# Side-chain swaps in an antibody against a PIN domain protein

The target is a bacterial PIN domain-containing protein.

Target sequence: MRALLDTHVFLWLQTVPERLGAHLDMLADPQTELLVSAASSWEIAVKYALGRLPLPESPERWTPERIRAIGAQPISIEHGHVLAVAALPRLHRDPFDRVLVAQALVLDATLTTADEVLTRYPARTLLVGGRA

Starting antibody Fv, numbered sequentially along each chain: VH: QVQLVQSGAEVKKPGASVKVSCKAFGYTFTNRQIHWVRQAPGQGLEWVGWIRPSDGASNYAQKFQGRVTMTRDTSISTAYMELSRLRSDDTAVYYCARGAWIELTLPIWGQGTMVTVSS VL: DIQMTQSPSSVSASVGDRVTIACRASESVEDDLNWYQQRPGKAPQLLIYAAWWLQSGVPSRFSGSGSGTDFTLTINSLQPEDFATYYCQQDDEFPLTFGGGTKLEIK

Folding the sequences together gives this model.
């Protein structure tokens, strides 16, 4: 399985993996290919600068180290990925999430997300960290 | 155990300044934001601002901009909030609170410091 | 700024009752909603974070629900120690804002 992580799932793997519940075993499985988009790195950098995302050090050191630590592939944002956003239904407004949905479609990856709204987009999704 | 210990009660005249301290125990001080929240007698909670101890970055609610300064001394794991040009409506209990990982929840609170501003 | 409105402002209930407290945000805060308990003369204590997750050490009779703008704190089987004021707080954006509080009186 190729799992494109949304930003929250990426963060939870580092900090509160228990929120992933039964899905933690699948995400930790060596057969699962973890993908982390530059869109998530961008969201992390923006939120850290605004003080909305507490990290123990700056994101330019923290984020690459944590991507490597979980064995994830860093995924660049290409023009084709972001332009595909134009065809998405307008289900919500978060631009980072919409880029991730578009990338999941273009890359044929499963978007692994904690946000129920994202499951309503045309991309293949896996909802994690939900309500018990 | 993780704990925040604040300085003692203060009584001030209008126009003065007050500096409240918040000493952290039981964790690496630079790893979490420190927030300041106040509560006027019989009233609700009001966020004042935060400081990031690792680099000293801070952000203040607009209402306090220009009157509040948040600082820290990492060598003694202590955060400070200084409020200047005090008014009677600044009378409140001032809490420091430590933020969580990745979220802006406030799981750890100091005991509070009563600041009384009276003429 | 995101305004947080709590209702009711106070409630009287008996030991063993089920109590619900509502919190409404002026715009969506997604799941970024926390609940605090404040006993008289004490600092607030975190009960619920991210709308529904129990903080460590919080009894299971407390639960949170909601998403977006409308949130509820529920206390099942009210105990004498639950006499306190309850605050919701959004952490979706700065400034962090709290509801006006709900005072729970045990009678």
């Amino acid at each position: 399985m190729r799992a494109l992580l949304d930003t929250h799932v990426f963060l939870w793997l580092q900090t509160v993996p228990e929120r992933l519940g039964a899905h933690l075993d699948m995400l930790a499985d060596p057969q699962t290919e973890l993908l982390v988009s530059a869109a998530s790195s961008w969201e992390i950098a923006v939120k850290y600068a605004l003080g909305r995302l507490p990290l123990p050090e700056s994101p330019e050191r923290w984020t690459p180290e944590r991507i490597r630590a979980i064995g994830a592939q860093p995924i660049s944002i290409e023009h084709g990925h972001v332009l595909a956003v134009a065809a998405l239904p307008r289900l919500h407004r978060d631009p980072f999430d919409r880029v991730l949905v578009a990338q999941a479609l273009v890359l044929d990856a499963t978007l692994t997300t904690a946000d129920e709204v994202l499951t309503r987009y045309p991309a293949r999704t896996l909802l994690v960290g939900g309500r018990a | 155990q993780v704990q925040l210990v604040q300085s003692g009660a203060e009584v001030k005249k209008p126009g003065a300044s007050v500096k409240v301290s918040c000493k952290a125990f039981g964790y690496t001080f630079t790893n979490r934001q420190i927030h300041w929240v106040r509560q006027a007698p019989g009233q609700g909670l009001e966020w004042v601002g935060w400081i990031r101890p690792s680099d000293g970055a801070s952000n203040y609610a607009q209402k306090f901009q220009g009157r509040v300064t948040m600082t820290r001394d990492t060598s003694i794991s202590t955060a400070y909030m200084e409020l200047s040009r005090l008014r009677s409506d600044d009378t409140a209990v001032y809490y420091c609170a430590r933020g969580a990982w990745i979220e802006l929840t406030l799981p750890i609170w100091g005991q509070g410091t009563m600041v009384t501003v009276s003429s | 700024d995101i305004q947080m409105t709590q209702s009711p402002s106070s409630v009287s209930a008996s030991v063993g009752d089920r109590v619900t407290i509502a919190c409404r945000a002026s715009e969506s805060v997604e799941d970024d909603l926390n609940w605090y308990q404040q006993r008289p003369g004490k600092a607030p204590q975190l009960l619920i974070y991210a709308a529904w997750w129990l903080q460590s050490g919080v009894p299971s009779r407390f639960s949170g629900s909601g998403s977006g703008t409308d949130f509820t704190l529920t206390i099942n089987s009210l105990q004498p120690e639950d006499f306190a004021t309850y605050y919701c707080q959004q952490d979706d954006e700065f400034p962090l804002t709290f509801g006006g509080g709900t005072k729970l009186e045990i009678k």

All structures and binding changes here are computed by a model, not measured.

## VH R52I + VL W53Q

Problem: In the starting design, our reference, VH Arg52 packs against target Tyr48 and hydrogen-bonds to its backbone, while VL Trp53 meets target Arg19. What do isoleucine and glutamine do?

Solution: Computed binding goes down, with no reliable pose. Isoleucine's inability to make that hydrogen bond may contribute.

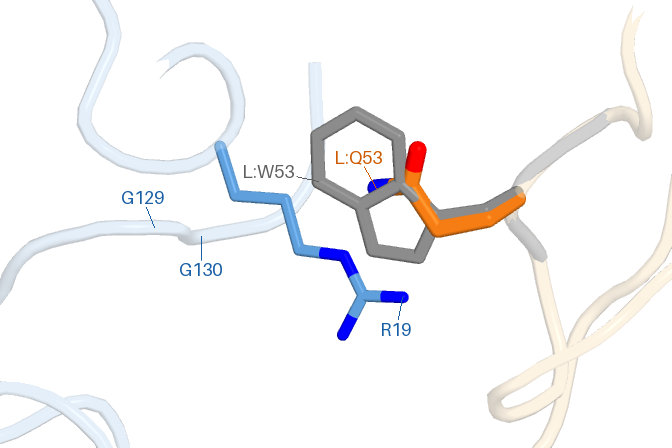
VL W53Q overlaid on the reference pose near target Arg19, with the old side chain gray, the new orange and target residues blue. Throughout, dashed lines are the polar contacts of just the one model drawn; the text goes by what most predictions agree on, which may be fewer bonds.

## VH R52M + VL D31A

Problem: VH Arg52 holds target Tyr48; VL Asp31 has no steady contact. How do methionine and alanine fare?

Solution: The pair is predicted to be harmful, and its placement is uncertain. Methionine is long, but probably cannot replace a hydrogen-bond donor.

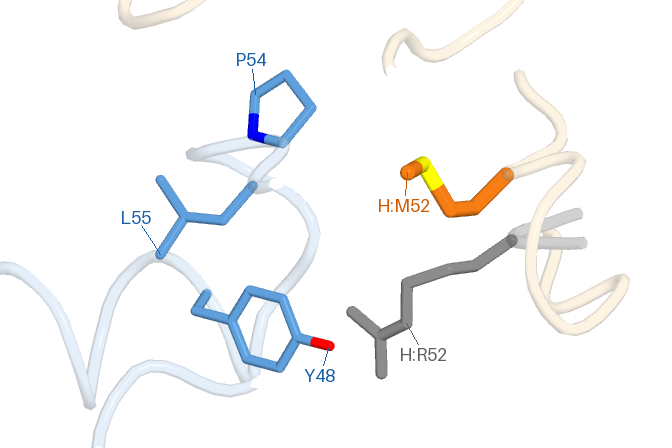
VH R52M beside target Tyr48, Pro54 and Leu55.

## VH R52K + VH A100V

Problem: What if lysine replaces the arginine on target Tyr48, and VH Ala100, which grazes target Pro54, becomes valine?

Solution: Predicted binding falls, leaving no dependable contacts. Positive charge alone may be insufficient, though valine could also be responsible.

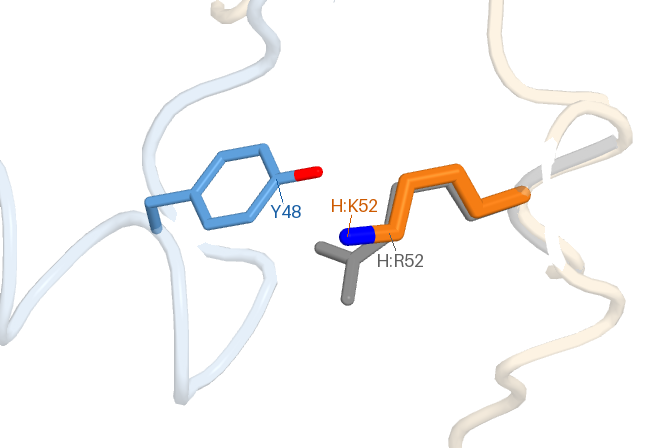
VH R52K overlaid on the reference pose beside target Tyr48.

## VH L104Q

Problem: VH Leu104, in CDR-H3, lies against target Arg52 and Pro54. Does glutamine suit this spot?

Solution: The swap is predicted to be damaging. The pose is unresolved, but a polar amide likely fits proline's nonpolar ring less well.

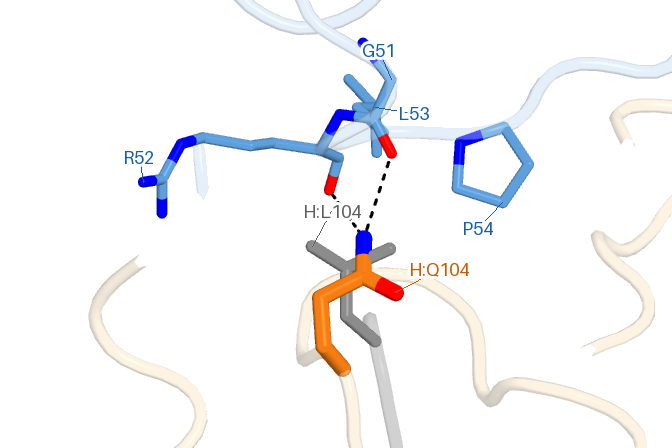
VH L104Q beside target Arg52 and Pro54.

## VH T30I + VH L104E

Problem: VH Thr30 skims target Pro56, and VH Leu104 touches the positively charged target Arg52. What follows from isoleucine and glutamate?

Solution: Computed binding drops, without a clear pose. Burying a carboxylate may cost more than charge pairing returns, although the swaps cannot be separated.

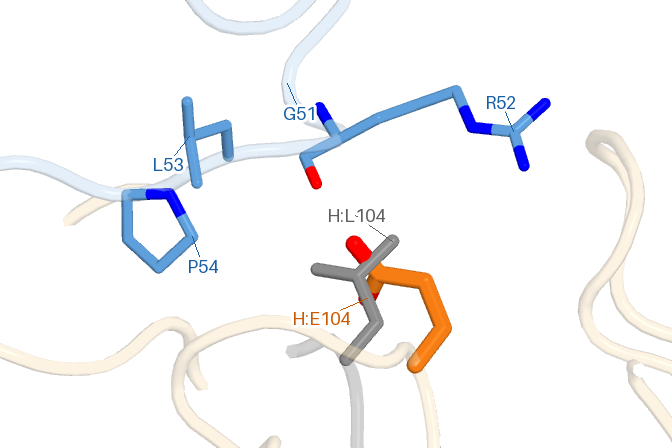
VH L104E beside target Arg52 and Pro54.

## VH Q33L + VL W52D

Problem: VH Gln33 hydrogen-bonds to the backbone of target Gly51 and touches Pro54; VL Trp52 covers target Gly130 and Arg131. How do leucine and aspartate compare?

Solution: This mutant is predicted to be harmful. Its geometry is uncertain, but losing glutamine's hydrogen bond is a plausible cause.

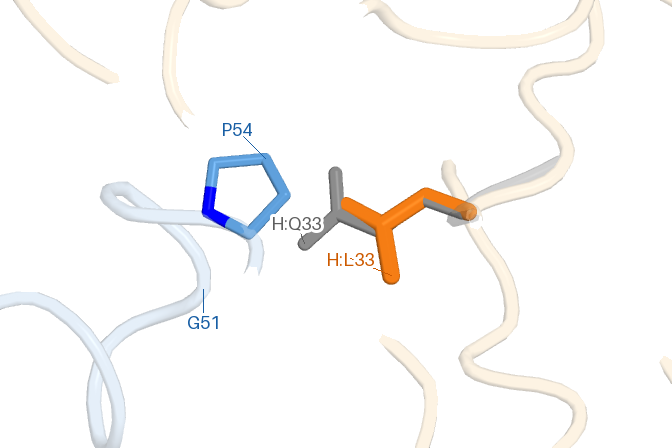
VH Q33L overlaid on the reference pose near target Gly51 and Pro54.

## VH L104R

Problem: What happens when arginine takes VH Leu104's place against target Arg52 and Pro54?

Solution: Computed binding goes down, and no trustworthy pose emerges. Amide, acid and base all appear in poorer mutants, suggesting a nonpolar site.

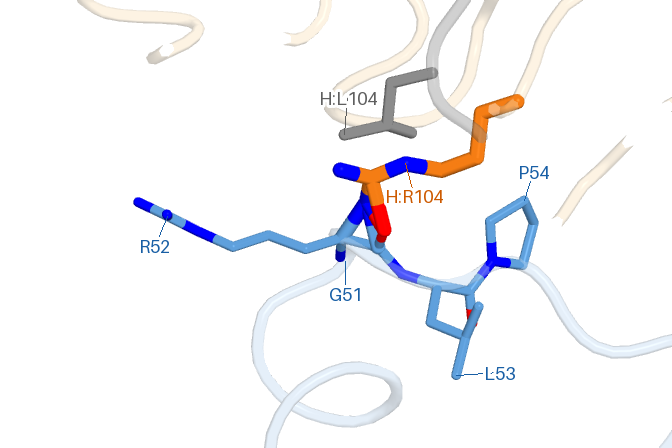
VH L104R beside target Arg52 and Pro54.

## VL W52D + VL W53Y

Problem: In CDR-L2, VL Trp52 meets target Gly130 and Arg131, and VL Trp53 meets target Arg19. What do aspartate and tyrosine bring?

Solution: Together they are predicted to be damaging. Shrinking both neighbors may remove too much packing, though the new contacts are unclear.

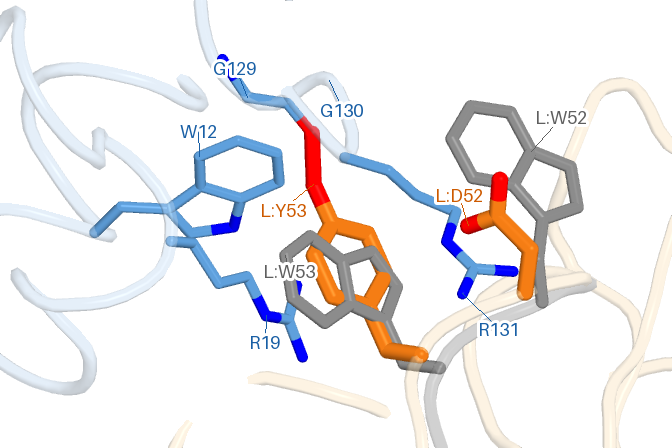
VL W52D + VL W53Y near target Arg19, Gly130 and Arg131.

## VH R52Q + VL W52M

Problem: VH Arg52 bonds to target Tyr48, and VL Trp52 rests on target Gly130 and Arg131. Do glutamine and methionine suit them?

Solution: Predicted binding declines, with the pose unsettled. Every VH Arg52 replacement has accompanied a loss, so its long donor side chain probably matters, although none is tested alone.

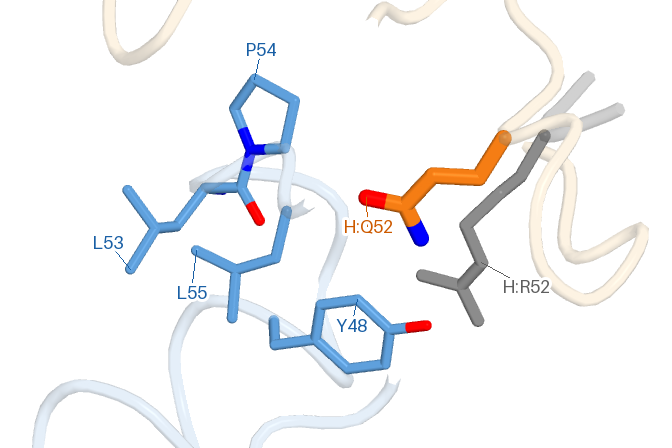
VH R52Q beside target Tyr48 and Pro54.

## VH N31S + VH G99N

Problem: VH Asn31 touches target Pro56, while VH Gly99 lacks a steady partner. What do serine and asparagine change?

Solution: The pair is predicted to be helpful and becomes the reference. Serine keeps target Pro56 and asparagine reaches target Pro54, though VH Ile102 loses its backbone hydrogen bond to Pro54. The added packing may outweigh that loss, but either swap could contribute.

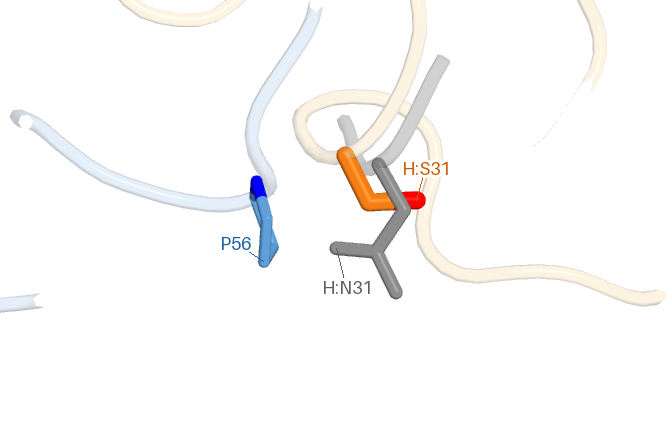
VH N31S beside target Pro56.

## VH I102F + VL W52D

Problem: VH Ile102 now contacts target Leu11 and Thr15; VL Trp52 still covers target Gly130 and Arg131. How do phenylalanine and aspartate fare?

Solution: They are predicted to be tolerated, with little change, so the reference stays. Phenylalanine meets target Thr15, Leu53, Leu55 and Trp62, while aspartate only brushes target Arg131. A gain and a loss may cancel.

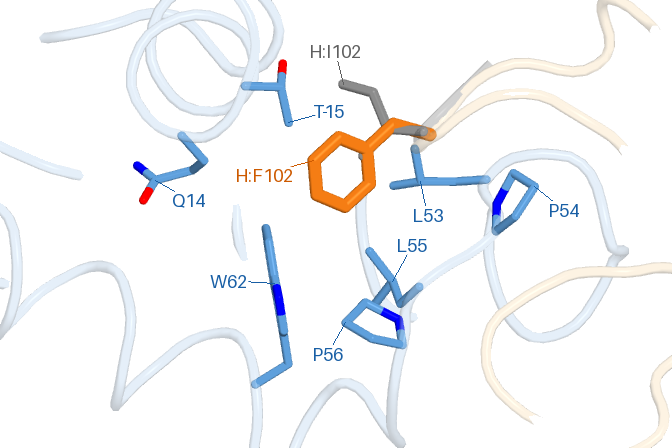
VH I102F among target Thr15, Leu53, Leu55 and Trp62.

## VL Y49W

Problem: Framework residue VL Tyr49 hydrogen-bonds to target Arg19 and packs against it. What does tryptophan do?

Solution: Computed binding is about level, and the reference stands. Tryptophan hardly reaches target Arg19, and VH Glu103 loses its salt bridge to that residue, suggesting these contacts contribute little.

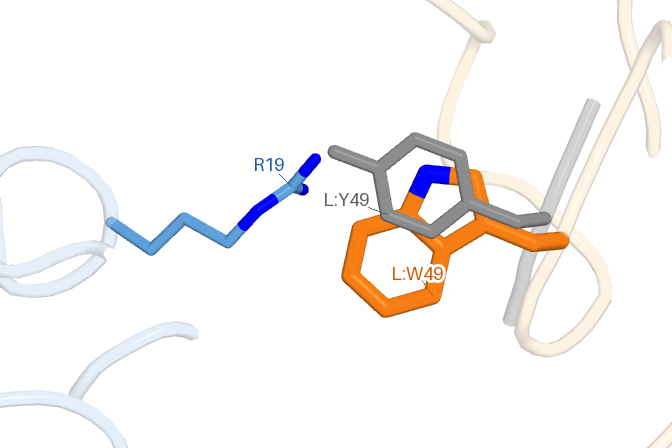
VL Y49W beside target Arg19.

## VH Q33R + VH S54T

Problem: VH Gln33 engages target Gly51 and Pro54, and VH Ser54 grazes target Tyr48. What if they become arginine and threonine?

Solution: The mutant is predicted to be severely damaging and has no reliable pose. Arginine may be too long for glutamine's backbone bond; threonine's share is unknown.

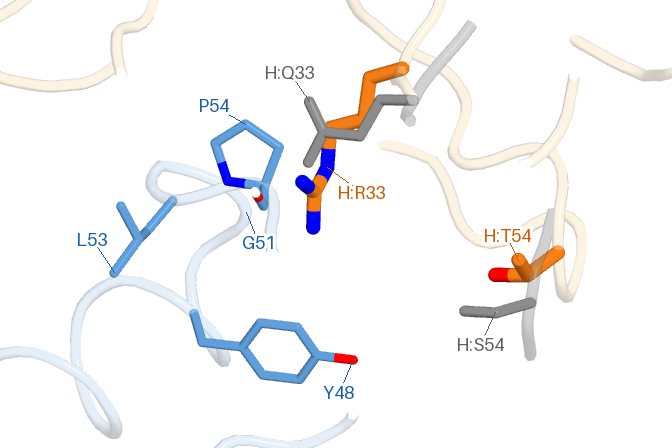
VH Q33R + VH S54T near target Tyr48, Gly51 and Pro54.

## VH Q33T + VH N99W

Problem: VH Gln33 and VH Asn99 both touch target Pro54, with glutamine also bonding to target Gly51. How do threonine and tryptophan compare?

Solution: Computed binding falls steeply, and the arrangement is uncertain. Threonine may fall short of the backbone, tryptophan may crowd the proline, or both.

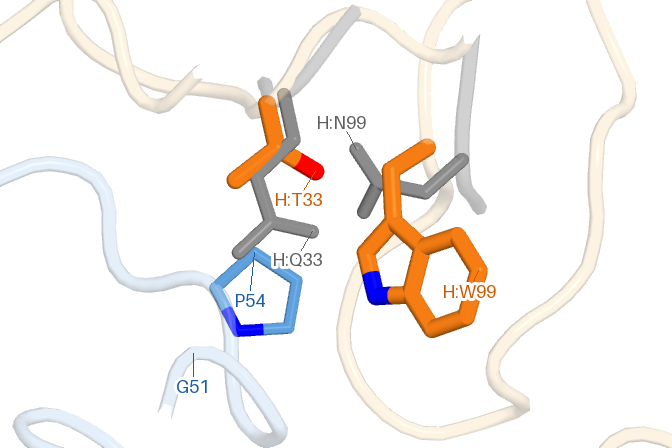
VH Q33T + VH N99W near target Gly51 and Pro54.

## VH T105R + VL W53Q

Problem: VH Thr105 has no steady contact, and VL Trp53 lies on target Arg19. What follows from arginine and glutamine?

Solution: Computed binding goes up, making this the reference. Arginine finds no steady partner, and glutamine just skims target Arg19, which loses its VH Glu103 salt bridge and VL Tyr49 packing. VH Ile102 trades target Leu11 for Trp62. These contacts do not readily explain the gain.

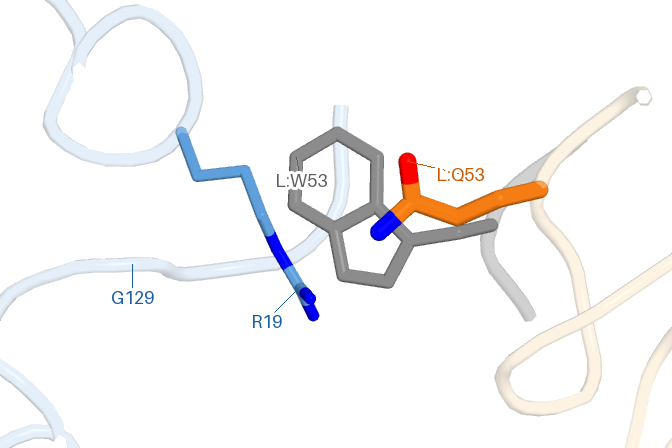
VL W53Q near target Arg19 and Gly129.

## VH W101E

Problem: VH Trp101, in CDR-H3, spans target Thr15 and Pro56. Does glutamate suit this position?

Solution: The swap is predicted to be advantageous and joins the reference. Glutamate keeps only target Thr15, so added packing is not the explanation. Its charge may complement this arginine-rich surface.

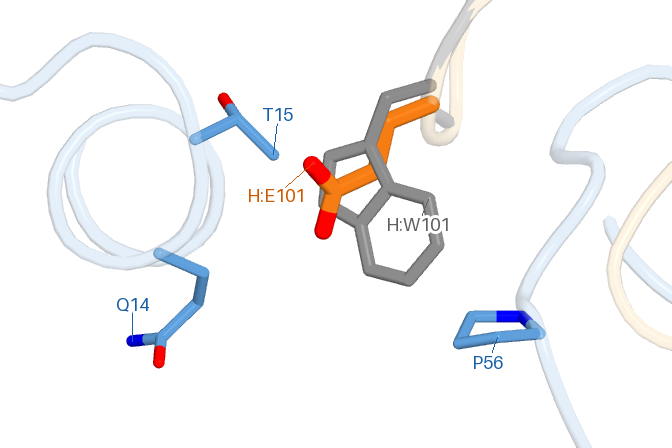
VH W101E near target Gln14, Thr15 and Pro56.

## VH N99G + VH L104I

Problem: VH Asn99 touches target Pro54, and VH Leu104 touches target Arg52 and Pro54. What do glycine and isoleucine change?

Solution: Predicted binding drops sharply, so the reference stays. Glycine loses its contact, while isoleucine keeps both. VH Ile102 trades target Leu55 for Leu11, and VH Glu103 regains its salt bridge to target Arg19. Lost proline packing is a plausible cause, though isoleucine's branching could also matter.

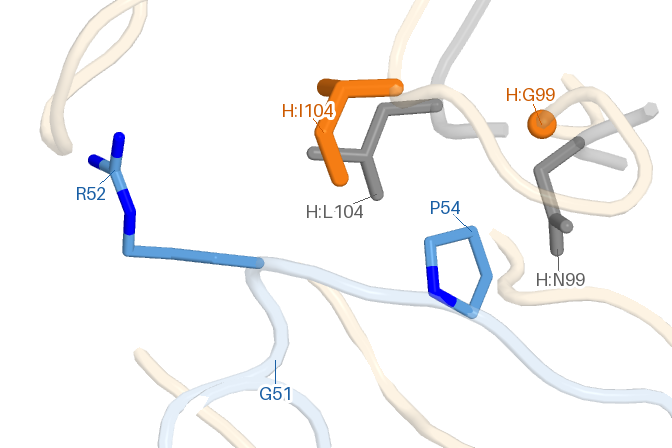
VH N99G + VH L104I near target Gly51, Arg52 and Pro54.

## What this target wants

The best design carries VH N31S + VH G99N + VH W101E + VH T105R + VL W53Q and is predicted to bind far better than the start.

Final sequence: VH: QVQLVQSGAEVKKPGASVKVSCKAFGYTFTSRQIHWVRQAPGQGLEWVGWIRPSDGASNYAQKFQGRVTMTRDTSISTAYMELSRLRSDDTAVYYCARNAEIELRLPIWGQGTMVTVSS VL: DIQMTQSPSSVSASVGDRVTIACRASESVEDDLNWYQQRPGKAPQLLIYAAWQLQSGVPSRFSGSGSGTDFTLTINSLQPEDFATYYCQQDDEFPLTFGGGTKLEIK

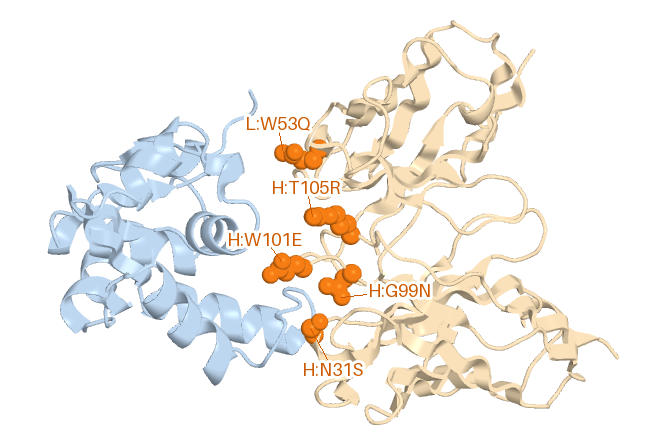
The final complex, with the target pale blue, the binder pale orange and side chains changed from the start as orange spheres.

The predictions favor a grip on the target from Tyr48 to Pro56. VH Arg52 and VH Gln33 supply backbone hydrogen bonds, VH Leu104 and VH Asn99 pack around target Pro54, and hydrophobic VH Ile102 reaches target Leu53, Leu55 and Trp62. VH Trp50 and VL Phe94, never swapped, cover target Gly51.

Elsewhere, they favor glutamate over tryptophan at VH 101 and allow looser contact with target Arg19. They argue against replacing either hydrogen-bond donor, placing polar or charged residues at VH 104, or assuming that a larger aromatic side chain adds affinity.